How do you cover a protein surface where greasy side chains sit among amides and charges of both signs? That is the problem posed by this site on an Impact N-terminal domain-containing protein from the Terrabacteria group. The site is mostly helical, with a strand and loops alongside, and any polar group a binder buries there has to give up water.

The target sequence: MLLNEFELTIKKSKFIGLLYKIDTEEDIKKILSDVKGKHPKAKHFPYAYILGSSAGKTDDKEPHNSAGMQIYNILNYNNLNSHLLIIIRYFGGTKLGASNLLRTYLEVAKNVTKKITN

The starting design, a 91-residue helical minibinder: MSHIEELELMVADLKMMKDPDRGWKKLVKLGGSPKKAKKEAEQFLKAMKQVFKDLVKEIKEDGKAGDKKIKKLIKEVKKELKELKEVIKAQ

Predicted structure:
Amino acid sequence: MLLNEFELTIKKSKFIGLLYKIDTEEDIKKILSDVKGKHPKAKHFPYAYILGSSAGKTDDKEPHNSAGMQIYNILNYNNLNSHLLIIIRYFGGTKLGASNLLRTYLEVAKNVTKKITN
Amino acid sequence: MSHIEELELMVADLKMMKDPDRGWKKLVKLGGSPKKAKKEAEQFLKAMKQVFKDLVKEIKEDGKAGDKKIKKLIKEVKKELKELKEVIKAQ
């Protein structure tokens, strides 16, 4: 169940944060498949989830620890169990440095979870 | 995000990562082993050091290095980075 979305554009790259409530690992699989199908031209789909005692993260070919770990930390910081957070990135032709990319992923994750934490 | 908000979030993330229950145990579950968890924590520390360096540069360029709260938060981030390094080393 999609709970919130937040969009940010920086240096022509577009980032779309999508926050889902999930009940099962099968929900994660289905949501990821649907999101990728709707965004065929997006370059990266980093995500993280917490589901009971299970958790997962991926950078999806972004630089190591620039996306997945930051998304996970936001979920964990806000105690968002049974949630999946996906950030879709469209590359806009201007490279972001690794630090700026990390900070952008963190900003998107923070903003898409903002309403839920209160 | 403001400079203060970014520094505060860095402090919170570093404190959480070094916490045995909230950080380390969950990182072991994510990685599947203590050895992989240590590698992930080392890479996280390295990334956070680079972000901090860049953020301090931006603060100085914006002329805000003299702000009392920013000075306090920079000192706290330095302390937390050192403490996380020691926690990882002890694993």

All the structures here come from modelling, and each effect on binding is a prediction based on them, with nothing measured. Every mutant is made from the best design so far, the incumbent, and compared with it. Mutations are always in the binder.

Ala47→Asn, in helix 3, ranks far higher than the starting design and becomes the incumbent. The alanine only grazes the target's Leu102, whereas asparagine rests against it and also hydrogen-bonds to the backbone of His64 in a target loop. Nearby, the binder's Gln43 and Met48 pick up contacts with the target's Asn65 and Leu102, respectively. The amide probably helps because it is long enough to fill the gap and polar enough to satisfy an exposed piece of backbone.

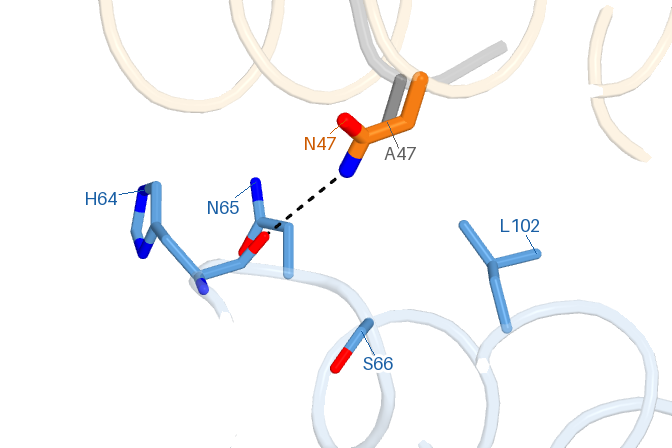
Ala47→Asn near the target's His64, Asn65, Ser66 and Leu102, with the old side chain in gray, the new one in orange and target residues in blue. Here and below, any dashes link polar atoms that lie close in one sampled model; the text goes by what most predictions agree on, which may be fewer bonds.

With Asp54→Leu, further along helix 3, the design ranks far lower. The aspartate lies against the target's Ser99 and hydrogen-bonds to it, a bond that a leucine side chain cannot make. The mutant cannot be placed reliably on the target, so blaming the lost polar partner is only an inference.

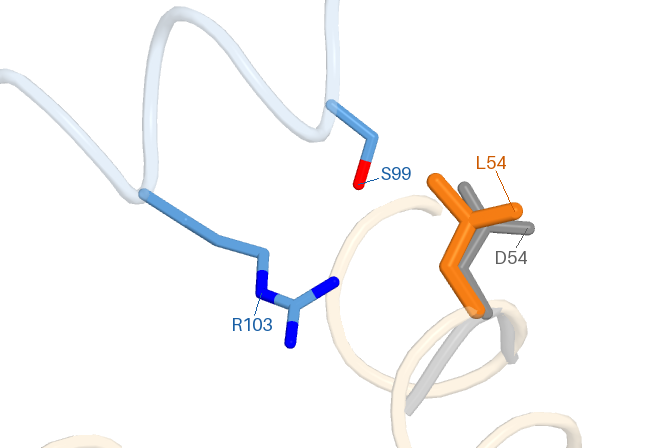
Asp54→Leu superimposed on the incumbent's pose, beside the target's Ser99 and Arg103.

Met1→Arg also ranks far lower. In the incumbent, this N-terminal methionine leans on the target's Glu107 and hydrogen-bonds to it through its own backbone. Arginine might look like a natural partner for a glutamate, but the target's Arg103 and Lys110 flank that spot and may repel it. Modelling gives no trustworthy complex in which to check the idea.

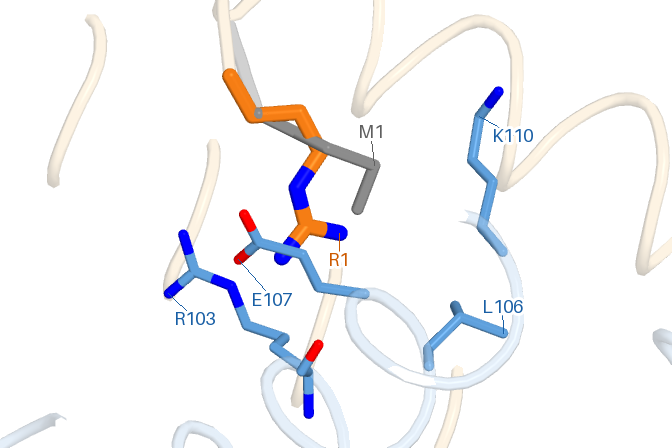
Met1→Arg overlaid on the incumbent's pose, with the target's Arg103, Leu106, Glu107 and Lys110.

Reversing a charge in helix 3 with Glu58→Lys puts the mutant far lower in the ranking. The glutamate forms a salt bridge with the target's Arg103, and lysine would replace that attraction with repulsion. This is the likely cause, although how the mutant would sit on the target remains uncertain.

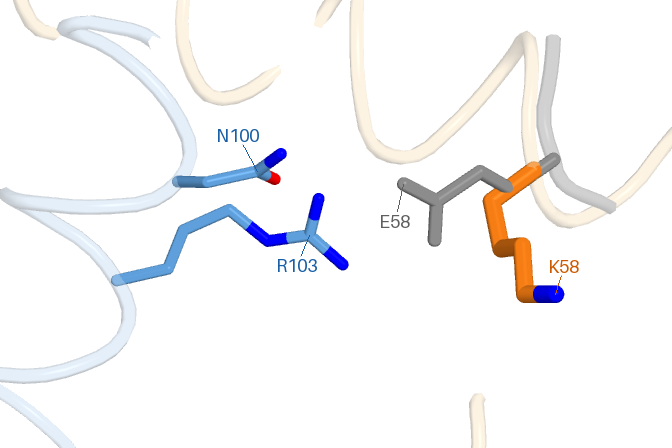
Glu58→Lys placed in the incumbent's pose, next to the target's Asn100 and Arg103.

Leu9→Met, in helix 1, ranks lower. Methionine keeps the leucine's contact with the target's Leu106 and even reaches Lys110. Further along the helix, however, the binder's Ala12 loses the target's Tyr77, and its Met16 loses Asn73 and Asn76. The longer side chain may shift the helix, gaining a local contact at the expense of its neighbours.

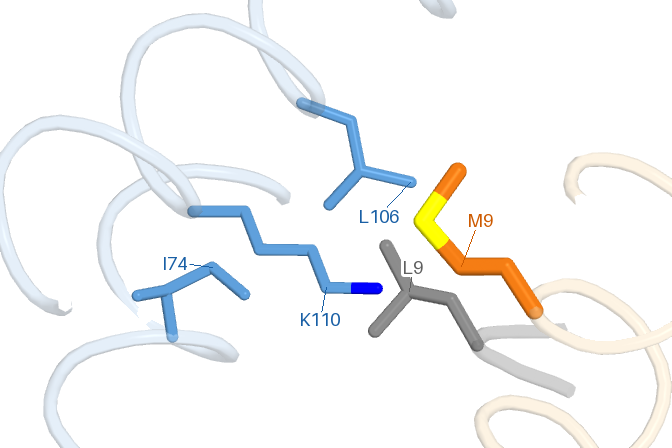
Leu9→Met with the target's Ile74, Leu106 and Lys110.

The Val51→His mutant ranks far lower. From helix 3, the valine nestles among the target's Ser99, Leu102 and Arg103, and histidine keeps only the latter two. New contacts appear elsewhere, including a salt bridge from the binder's Glu5 to the target's Lys110, but the binder's Leu30 comes away from the target's Gly56, Lys57 and Tyr72. That pattern suggests the larger, polar ring changes how the whole binder is seated.

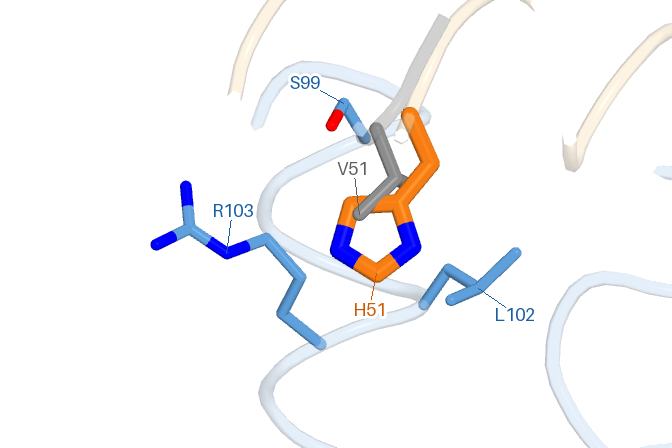
Val51→His among the target's Ser99, Leu102 and Arg103.

Val51→Ser, a smaller side chain at the same position, ranks far lower too. Serine hydrogen-bonds to the target's Ser99 and stays against Arg103, but gives up Leu102. Despite some gains elsewhere, the binder's Leu30 again loses the target's Gly56 and Lys57, and its Met1 loses the backbone bond to Glu107. With both a larger and a smaller polar residue faring badly, this spot appears to want a compact hydrophobic group.

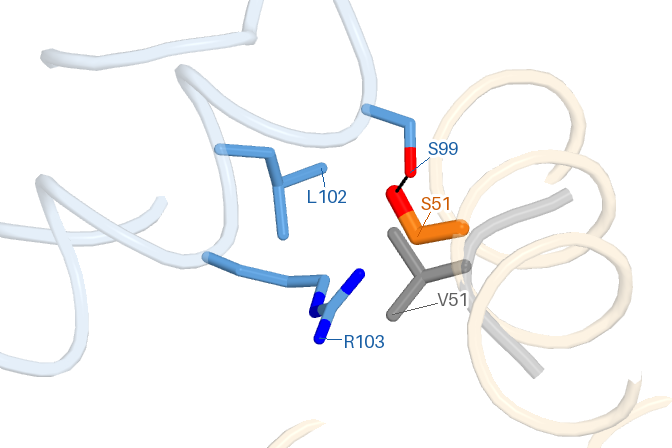
Val51→Ser among the target's Ser99, Leu102 and Arg103.

Phe44→Tyr ranks higher and joins Asn47 in the incumbent. Either ring, projecting from helix 3, only brushes the target's Asn65, Met69, Gln70 and Asn73, so the local contacts do not explain the gain. The differences lie elsewhere: the binder's Met17 now meets the target's Met69, and its Arg22 hydrogen-bonds to the target's Asn79. The effect may be indirect.

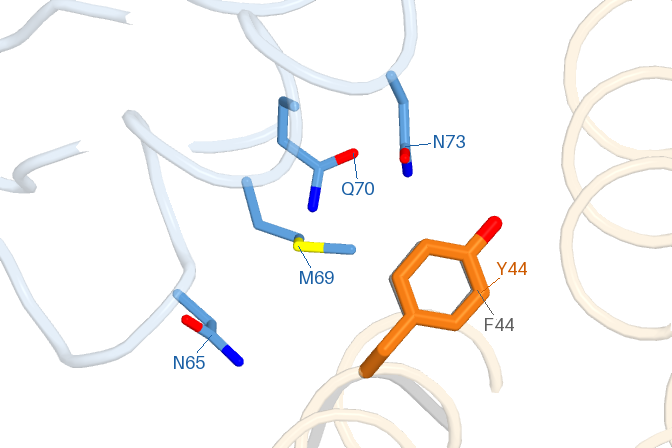
Phe44→Tyr facing the target's Asn65, Met69, Gln70 and Asn73.

One turn earlier in helix 3, Glu40→Arg ranks far lower. The glutamate makes a salt bridge with the target's Lys57 and a hydrogen bond with Asn65. No dependable arrangement emerges for the mutant, but a long, positive side chain would presumably disrupt these interactions and be repelled by the lysine.

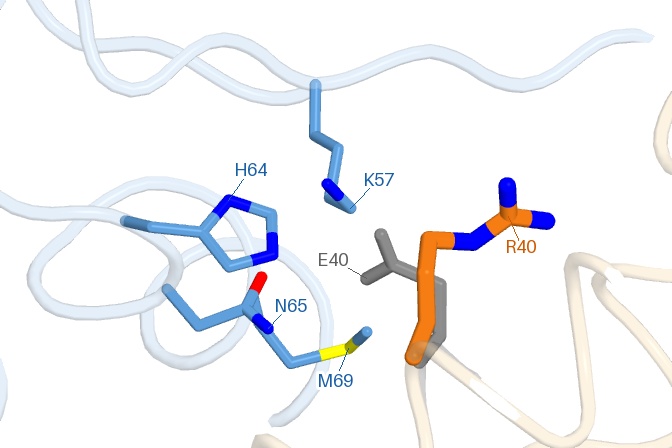
Glu40→Arg with the target's Lys57, His64, Asn65 and Met69.

Asp13→Leu, in helix 1, ranks far higher and is carried forward with Asn47 and Tyr44. The aspartate makes only glancing contact with the target's Leu106, while leucine settles against Asn73, Ile74 and Tyr77. The binder's Met17 loses its contact with the target's Met69, evidently an affordable loss. A carboxylate is costly to bury without a partner, so the likely benefit comes from both removing that charge and covering the isoleucine and aromatic ring with hydrocarbon.

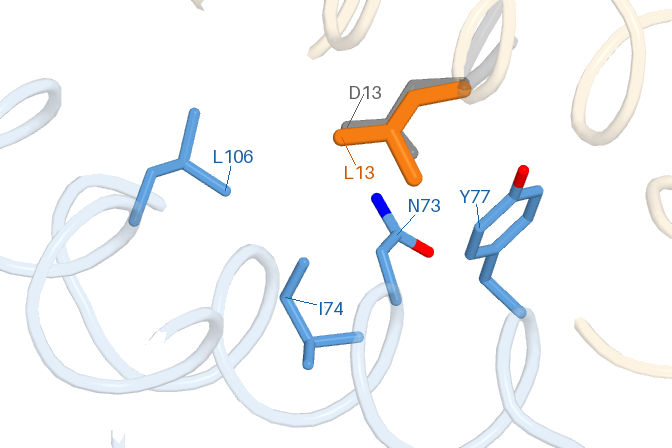
Asp13→Leu beside the target's Asn73, Ile74, Tyr77 and Leu106.

Tyr44→Asn leaves the ranking essentially unchanged, so the incumbent keeps its tyrosine. Asparagine trades the ring's light contacts for a hydrogen bond to the target's Gln70, while the binder's Glu40 loses a hydrogen bond to the target's His64. These changes may cancel, and an aromatic ring does not seem essential here.

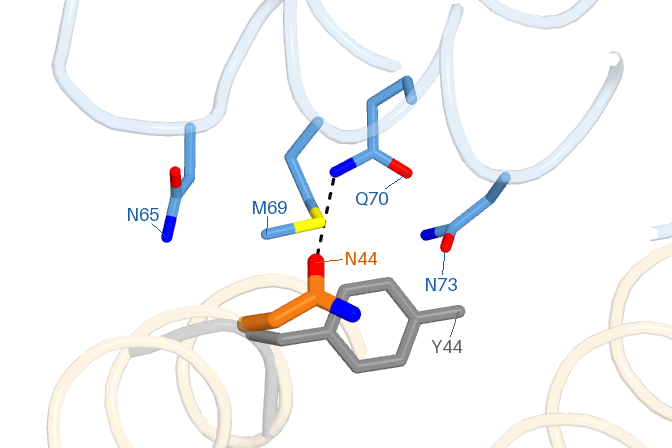
Tyr44→Asn facing the target's Asn65, Met69, Gln70 and Asn73.

Asp54→His ranks about level with the incumbent and is not kept. Histidine lies against the target's Ser99 without the aspartate's hydrogen bond, and the bond from the binder's Glu40 to the target's His64 also goes. This puts the earlier leucine mutant in a different light, since losing the bond to Ser99 is apparently tolerable. Polarity may be what matters at position 54, though the two mutants were made from different incumbents.

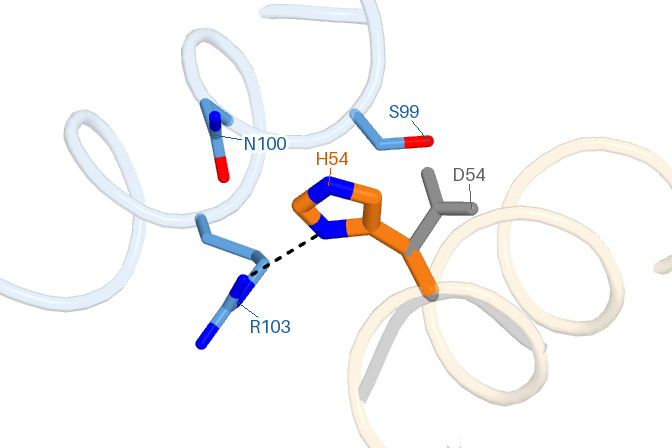
Asp54→His near the target's Ser99, Asn100 and Arg103.

In the loop after helix 1, Arg22→Lys makes no real difference to the rank, and arginine stays. Both residues use their backbone to hydrogen-bond to the target's Asn76. Arginine also bonds to the target backbone at Tyr77, whereas lysine reaches the backbone of Asn76 and bonds to Asn79. Either flexible donor seems able to find a partner along this edge.

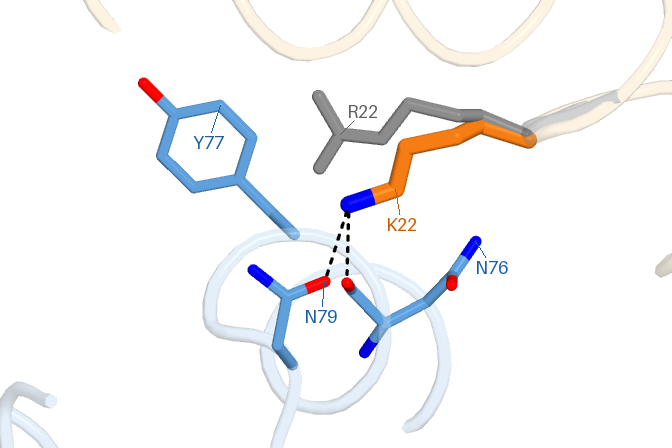
Arg22→Lys alongside the target's Asn76, Tyr77 and Asn79.

Glu58→Tyr roughly ties with the incumbent, which retains the glutamate. The salt bridge to the target's Arg103 is gone, as is the bond between the binder's Glu40 and the target's His64, but tyrosine lies against Arg103 and hydrogen-bonds to Asn100. Aromatic rings often pair well with arginine, which could explain why tyrosine is tolerated where lysine is not.

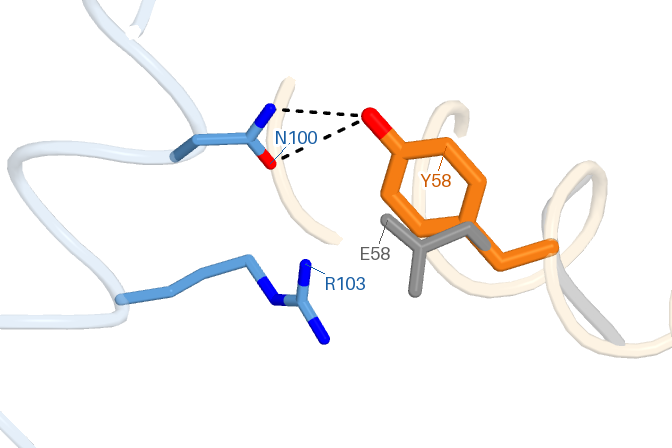
Glu58→Tyr next to the target's Asn100 and Arg103.

With Lys29→Ile, in helix 2, the rank is about the same and the mutation is left behind. The lysine has no consistent contact with the target, and isoleucine merely skims the target's Ser53 and Ala55. The binder's Leu30 gains the target's Met69, while its Glu40 loses the bond to His64. This position is probably too peripheral to matter much.

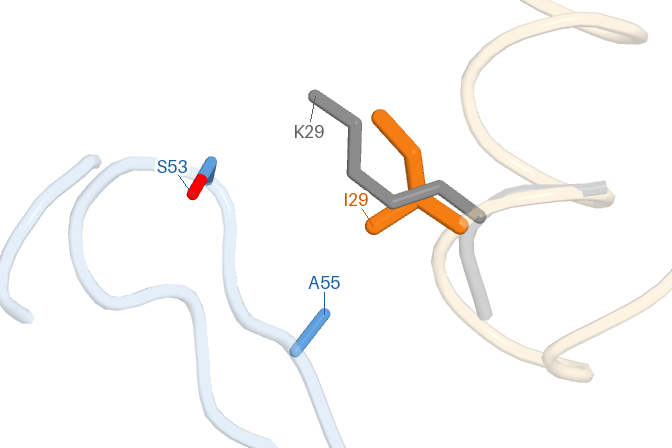
Lys29→Ile near the target's Ser53 and Ala55.

Glu6→Lys, in helix 1, ranks lower. The glutamate forms a salt bridge with the target's Arg103, and lysine instead puts a positive charge close to that arginine. The binder's Glu40 also loses its bond to the target's His64, but that happens in several neutral mutants too, so the charge reversal is the likelier cause.

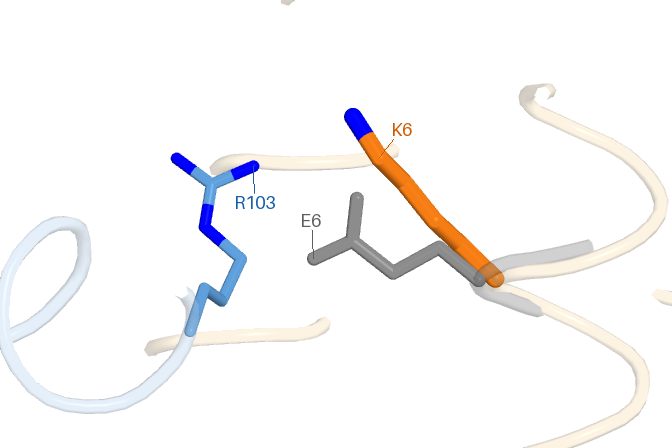
Glu6→Lys beside the target's Arg103.

The best design overall carries Asp13→Leu, Phe44→Tyr and Ala47→Asn. It ranks far higher than the start, and its interface is predicted with confidence.

Its sequence: MSHIEELELMVALLKMMKDPDRGWKKLVKLGGSPKKAKKEAEQYLKNMKQVFKDLVKEIKEDGKAGDKKIKKLIKEVKKELKELKEVIKAQ

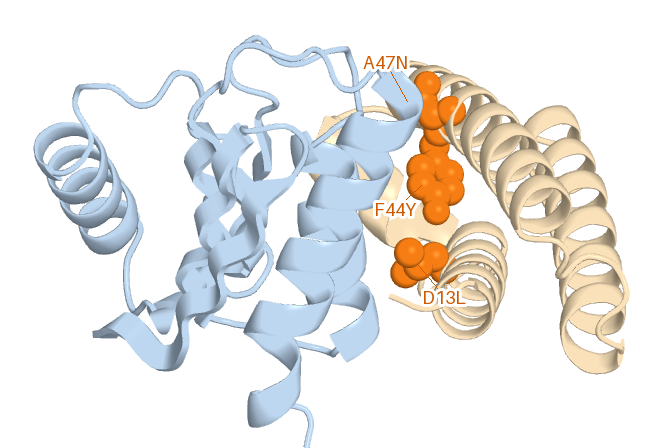
The whole final complex, with the target in pale blue, the binder in pale orange and the binder's Leu13, Tyr44 and Asn47 side chains as orange spheres.

For a binder to this target, the predictions favor well-fitted hydrophobic side chains supported by specific polar contacts. The largest gains come from leucine at binder position 13, against the target's Asn73, Ile74 and Tyr77, and asparagine at 47, spanning the target's His64 backbone and Leu102. Valine at 51, leucine at 9 and methionine at 1 each outrank the replacements tried. The binder's Ala12, Met16, Leu27, Leu30 and Gln43 add further modelled packing, though none is varied here.

Around that packing, the predictions favor glutamate at binder position 40 for the target's Lys57, and at 6 and 58 for its Arg103, with tyrosine an equal alternative at 58. There is also latitude in the binder for tyrosine or asparagine at 44, aspartate or histidine at 54, arginine or lysine at 22, and lysine or isoleucine at 29. The things to avoid, on this computed evidence, are a positive side chain at 1, 6, 40 or 58, a polar replacement at 51, leucine at 54, methionine at 9 and an unpaired carboxylate at 13.